The target is a putative pterin-4-alpha-carbinolamine dehydratase from Paracoccus.

Target sequence: MTLARQPITQGAHRLEPETLAARLAELPGWTLTPDGDAIRRIWRLRDFRQAAALANVVAWQAEAANHHPDIAFGWGHASVAFTTHSAKGVTLNDLIMAARLNLALPD

Starting nanobody (VHH), numbered sequentially along the chain: EVQLVESGGGLVQPGGSLTLSCAASGFTVSDSFMAWYRQAPGKKRELVAFIYISGKKLYMDSVKGRFTISRDNAKNSVYLQMNSLRAEDTAVYYCAAIDTTGRVRSWGQGTLVTVSS

Predicted complex (target, then binder):
Amino acid sequence: MTLARQPITQGAHRLEPETLAARLAELPGWTLTPDGDAIRRIWRLRDFRQAAALANVVAWQAEAANHHPDIAFGWGHASVAFTTHSAKGVTLNDLIMAARLNLALPD
Amino acid sequence: EVQLVESGGGLVQPGGSLTLSCAASGFTVSDSFMAWYRQAPGKKRELVAFIYISGKKLYMDSVKGRFTISRDNAKNSVYLQMNSLRAEDTAVYYCAAIDTTGRVRSWGQGTLVTVSS
């Protein structure tokens, strides 16, 4: 079953480092933050309009799933970071959202 | 070429202490997640200690309070200080480097720790 098709669930647990690493290897473009508490992807884009458009797609996807990232963007770039605050780290929900965004957004 | 070379293993009595070293080349240890694993005869390799790029540390429950992972960026090395050693700590210990994409960059060849009278 593909990760993007799995449902977002409440009460997800923080993933063990080895499980997180193995899953992350399957998600092109996403990296662990230095403290291991979040995953983040940065898109390089042509201009501010493209960055804002990407950010809006991310916002719609996150709202539909009721699982929200931190989004930052500027001229030529956008970044998205997922974490699960209640679990104080990365959960399966964060990985599901990352997979969904990889399907929805350009490389 | 990325390489990890472990050293410091040996024979030690129960209750004793030992320091393992992992010298890295081909990359900077502070840019990587670093880990110590161990594998006892007939057992699966298990994570012992983990140090994040940020410096945050994680330990398996059975070694908490006895083992300390540390990093020396000037020497490009990672250490495992093992105190209050027990017979069940007997294993080959491996150093591993893991990048931010979750891929293992390198494994060391291992260093044997034997805890016996």

All structures are predicted, and each effect comes from comparing computed interfaces, not from measurement.

## Step 1: I53S and T100S

I53S with T100S is predicted to strengthen binding, and both enter the working design. In CDR2, Ser53 trades packing on target Pro34 for an extra hydrogen bond to its backbone, which may explain the gain. In CDR3, Ser100 keeps threonine's contacts with target Thr31 and Leu32.

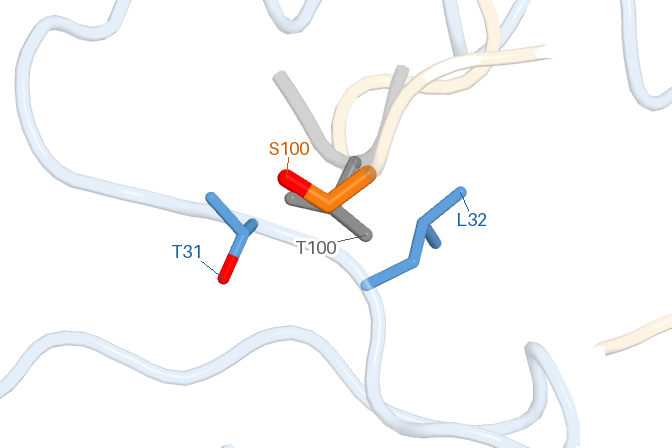
T100S beside target Thr31 and Leu32, with the old side chain gray, the new one orange and target residues blue. Dashes in these pictures mark polar contacts in a single prediction; the text counts only contacts that most of the models share.

## Step 2: L58F and G102L

With L58F and G102L, the modelled interaction gets stronger, and both mutations are kept. CDR3's Gly102 only grazes the target, whereas leucine packs against its Leu20, Ala21, Leu24 and Leu32, plausibly burying a hydrophobic patch between helix and loop. In CDR2, Phe58 retains target Pro17 and adds Glu16. Either mutation could contribute.

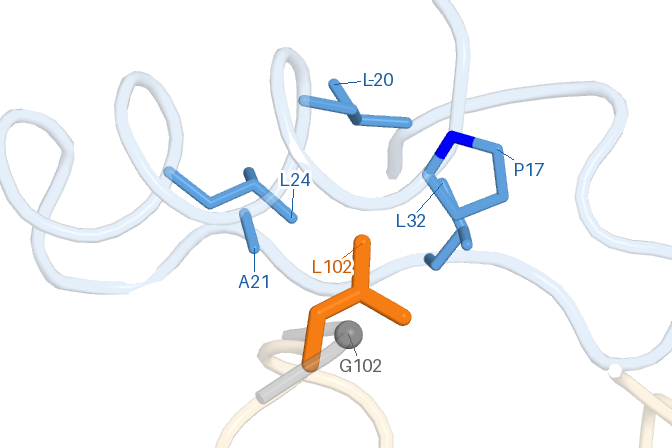
G102L among target Leu20, Ala21, Leu24 and Leu32.

## Step 3: Y52R and T101M

Y52R with T101M gives a far poorer predicted binder, with no reliable placement on the target. CDR2's Tyr52 had rested on target Leu32, Asp35 and Gly36, while CDR3's Thr101 had made little contact, so losing the ring is the likelier cause.

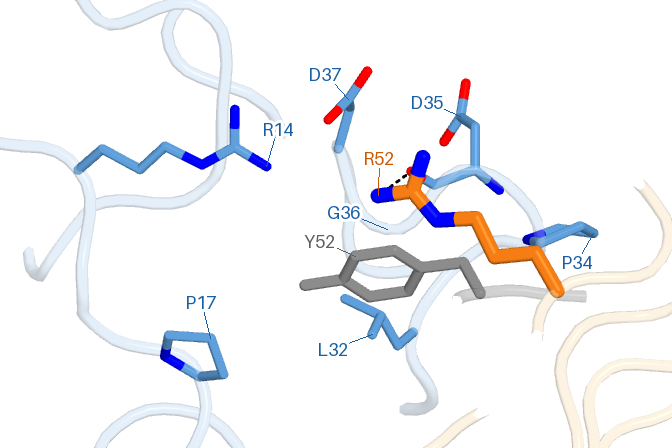
Y52R near target Leu32, Asp35 and Gly36.

## Step 4: Y52K and L102I

The Y52K and L102I variant greatly underperforms in silico. Its binding mode is too uncertain to interpret. A positive charge at binder position 52 seems no substitute for tyrosine despite nearby target Asp35, although isoleucine may also fit the hydrophobic patch poorly.

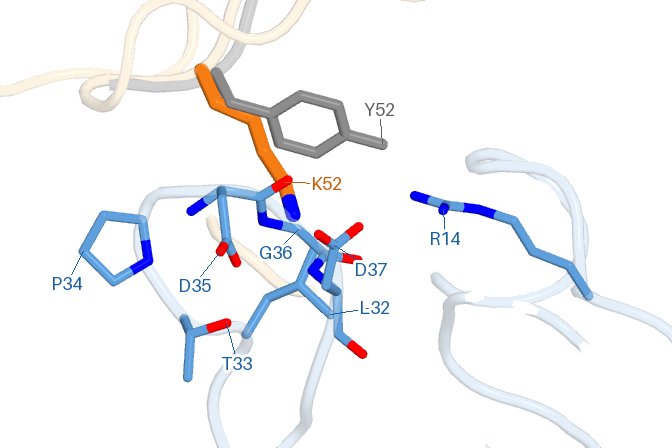
Y52K, laid onto the working design's pose, near target Leu32, Asp35 and Gly36.

## Step 5: Y52L and S53I

Y52L and S53I are predicted to weaken binding sharply. Leu52 merely brushes the target loop that tyrosine covered, suggesting that hydrophobicity alone is insufficient. Ile53 rests against target Pro34, but binder positions 53 and 54 both lose hydrogen bonds to it.

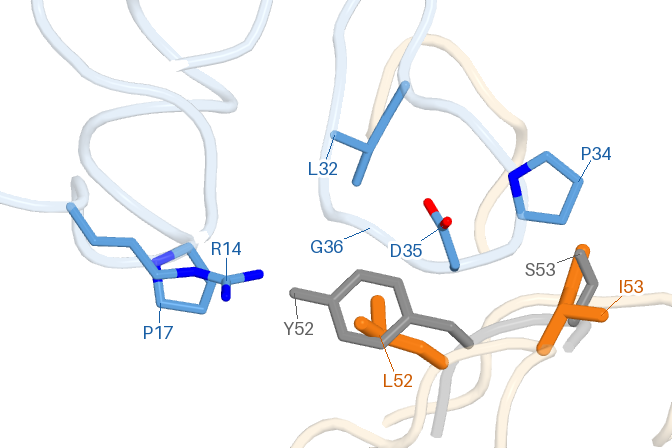
Y52L and S53I beside target Pro34, Asp35 and Gly36.

## Step 6: F33N and F58L

After F33N and F58L, the modelled interaction gets much weaker. CDR1's Phe33 lies against target Leu32 and Pro34, a nonpolar surface that the small, polar asparagine scarcely reaches. Leu58 keeps target Pro17 but loses Glu16, and binder Ser53 loses its backbone hydrogen bond.

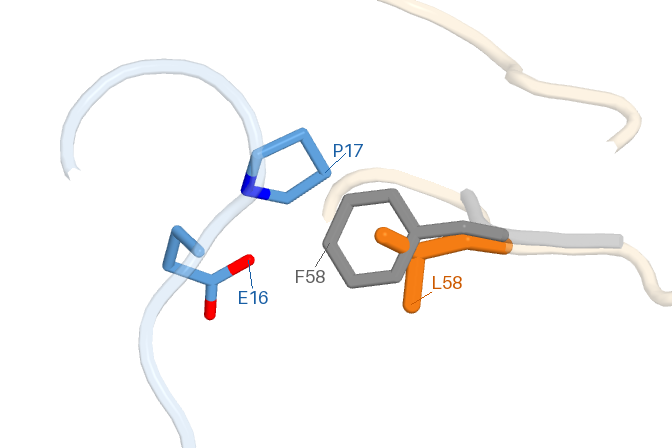
F58L beside target Glu16 and Pro17.

## Step 7: S53M and F58I

S53M with F58I leaves predicted binding about the same, so the working design stands. Met53 keeps the backbone bond to target Pro34 and adds packing, while Ile58 holds only target Pro17. Unless the effects cancel, both positions have some latitude, which points to Phe33 as the larger loss in step 6.

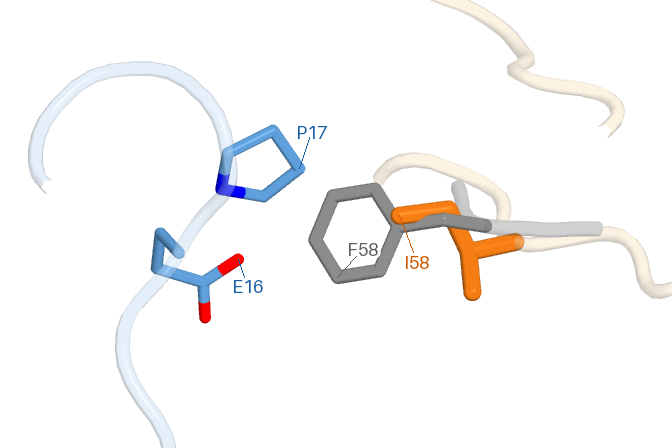
F58I beside target Glu16 and Pro17.

## Step 8: Y52F and F58N

Combining Y52F and F58N yields a much poorer predicted binder. Phe52 still meets target Asp35 and Gly36 but loses Leu32, and Asn58 makes no lasting contact. Both the missing hydroxyl and the lost cover over target Pro17 may matter.

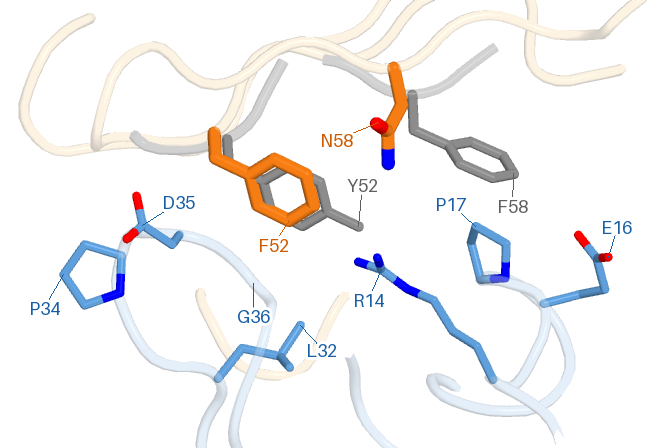
Y52F and F58N with target Glu16, Pro17, Asp35 and Gly36.

## Step 9: F33S and S100N

F33S plus S100N underperforms in silico by a wide margin. Asn100 preserves serine's contacts, but Ser33 disengages, and binder Ser53 and Ser54 lose their backbone-to-backbone bonds with target Pro34. The Phe33 ring may therefore help seat CDR2.

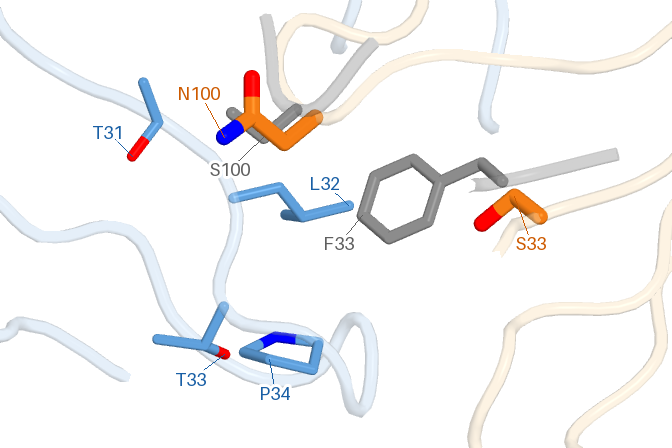
F33S and S100N along target Thr31 to Pro34.

## Step 10: F50V and S100T

F50V with S100T gives a better predicted binder and becomes the working design. CDR2's Val50 gives up target Pro17, which binder Leu102 now reaches, and Thr100 makes the same contacts as serine. Binder Ser54 gains a hydrogen bond to target Asp35, while binder Lys56 loses both a like-charge approach to target Arg14 and a salt bridge with Asp37. The smaller valine may let the interface resettle, but its effect is not isolated.

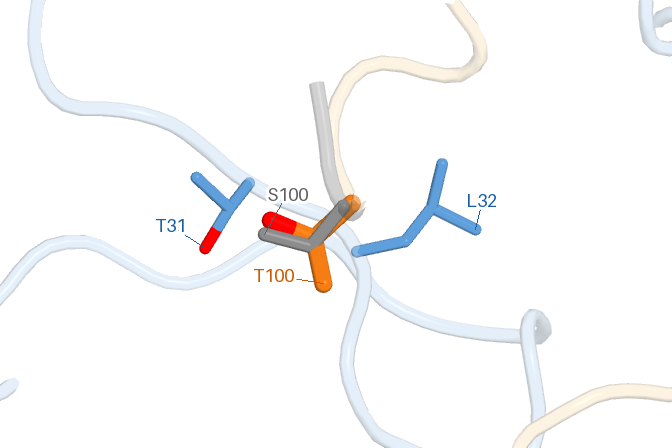
S100T beside target Thr31 and Leu32.

## Step 11: Y52L and S54T

With Y52L and S54T, the modelled interaction gets far weaker. Leu52 touches target Leu32 instead of Asp35 and Gly36. CDR2's Thr54 retains a hydroxyl yet loses target Asp35 and the backbone-to-backbone bond with Pro34, so both mutations appear to loosen the hold on this loop.

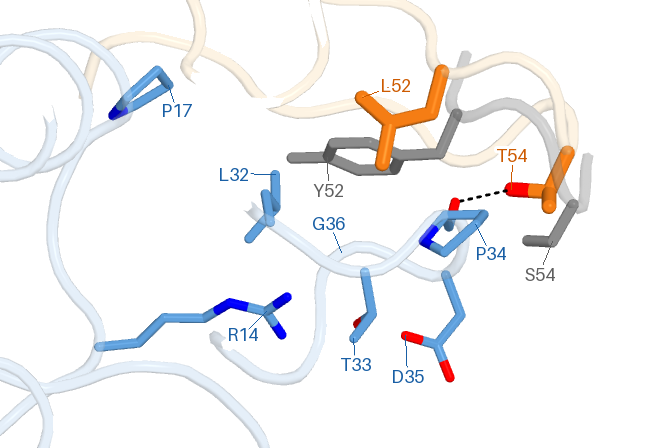
Y52L and S54T along target Leu32 to Gly36.

## Step 12: T101F and L102W

T101F and L102W are predicted to weaken binding. Phe101 takes over packing against target Thr31 from binder Thr100. Trp102 gains target Glu18 but loses Leu20 and Leu32, suggesting that it is too bulky for the hydrophobic patch. New framework contacts do not make up the difference.

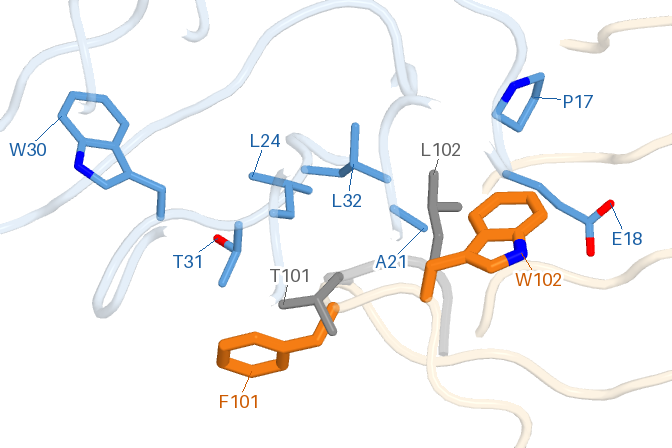
T101F and L102W with target Glu18, Ala21, Thr31 and Leu32.

## Step 13: Y52I and L102W

The Y52I and L102W variant is a far poorer predicted binder. No dependable complex emerges. The drop exceeds that of step 12, which shares Trp102, suggesting an added cost from removing Tyr52's contact with target Asp35 and Gly36.

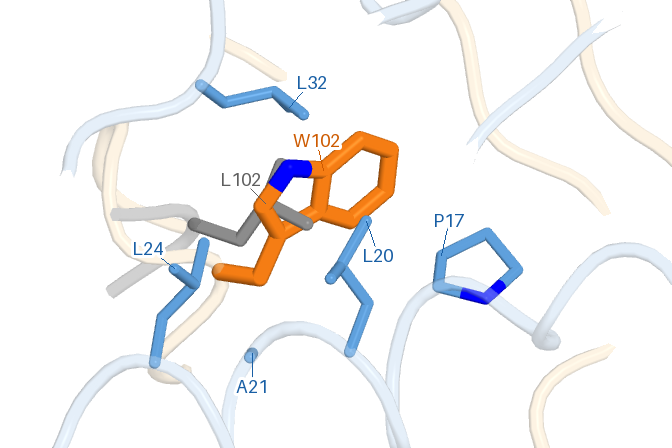
L102W near target Pro17, Leu20, Ala21 and Leu32.

## Step 14: F33R and S54I

F33R with S54I severely underperforms in silico, and the nanobody's placement is uncertain. Arginine puts a charge where Phe33 met nonpolar target residues, and isoleucine lacks the hydroxyl that bonded to target Pro34 and Asp35. Either could be responsible.

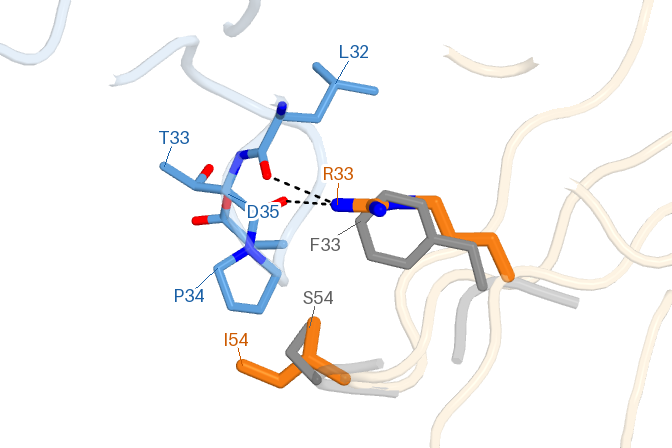
F33R and S54I near target Leu32 to Asp35.

## Step 15: S53H and S54R

S53H and S54R make the modelled interaction much weaker. His53 gains packing and a backbone bond with target Pro34, but Arg54 loses all of serine's hydrogen bonds while still touching target Pro34 and Asp35. Those bonds seem to matter more than contact alone.

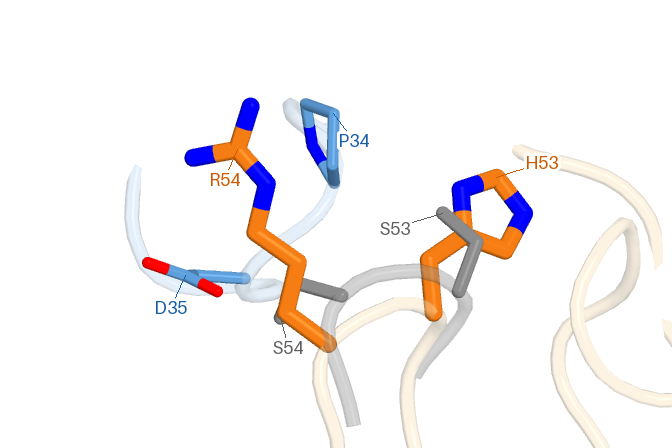
S53H and S54R beside target Pro34 and Asp35.

## Step 16: F33L and Y52L

F33L with Y52L is predicted to weaken binding greatly, leaving no trustworthy arrangement to inspect. Both rings had rested on the target loop between Leu32 and Gly36, and leucine probably cannot reproduce their broad, flat surfaces.

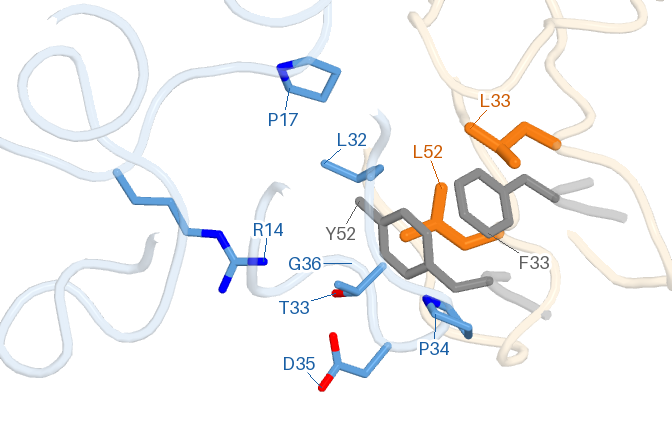
F33L and Y52L near target Leu32 to Gly36.

## Step 17: Y52F and S53G

Y52F and S53G produce a much poorer predicted binder. Phe52 keeps tyrosine's packing and Gly53 bonds to the backbone of target Pro34, but binder Ser54 loses its side-chain hydrogen bonds. Removing the tyrosine hydroxyl or adding glycine's flexibility may unsettle CDR2.

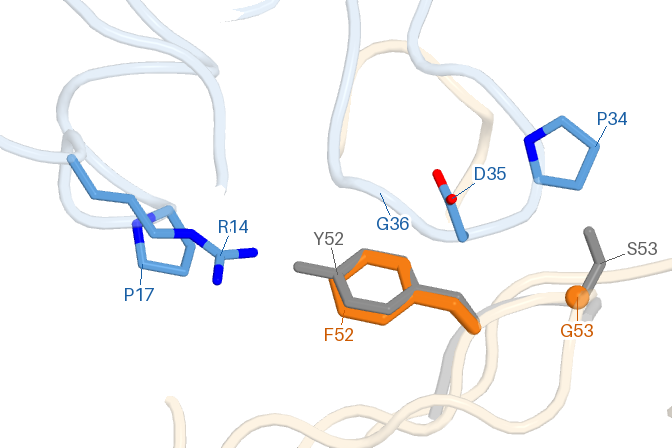
Y52F and S53G beside target Pro34, Asp35 and Gly36.

## Step 18: K56R and L102M

The K56R and L102M variant underperforms in silico. CDR2's Arg56 meets target Asp35 as lysine does. Met102 keeps target Ala21 and Leu32 but loses Pro17 and Leu20, suggesting that branched leucine fills the patch better.

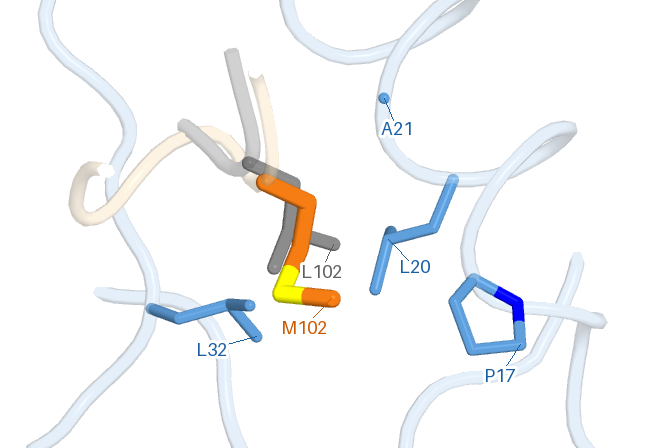
L102M among target Pro17, Leu20, Ala21 and Leu32.

## The resulting design

The best design is that of step 10, a far better predicted binder than the start, with a confidently modelled interface. It carries F50V, I53S, L58F and G102L, with position 100 back at threonine.

Final sequence: EVQLVESGGGLVQPGGSLTLSCAASGFTVSDSFMAWYRQAPGKKRELVAVIYSSGKKFYMDSVKGRFTISRDNAKNSVYLQMNSLRAEDTAVYYCAAIDTTLRVRSWGQGTLVTVSS

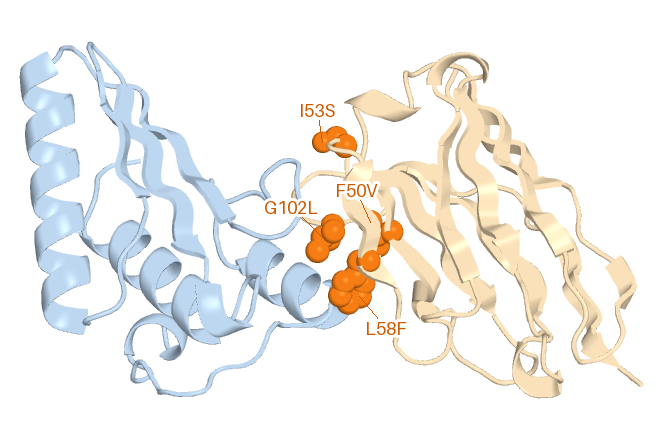
The final complex, with the target pale blue, the binder pale orange and side chains that differ from the start as orange spheres.

## What the target wants

The predictions favor a binder that grips the target's Thr31 to Gly36 loop and covers the adjacent helix. On the loop, they favor binder Phe33 against target Leu32 and Pro34, binder Tyr52 against Asp35 and Gly36, and a small, hydrogen-bonding Ser54. Binder Leu102 suits the nonpolar patch formed by target Pro17, Leu20, Ala21 and Leu32, and a hydrophobic residue at binder position 58 covers Pro17. Binder positions 53 and 100 allow more variety, and position 50 needs no ring.

The predictions disfavor replacing binder Tyr52, even with phenylalanine, removing the ring at 33, enlarging 54, making 58 polar, or putting tryptophan or methionine at 102. Because the mutations come in pairs, each of these preferences is an inference.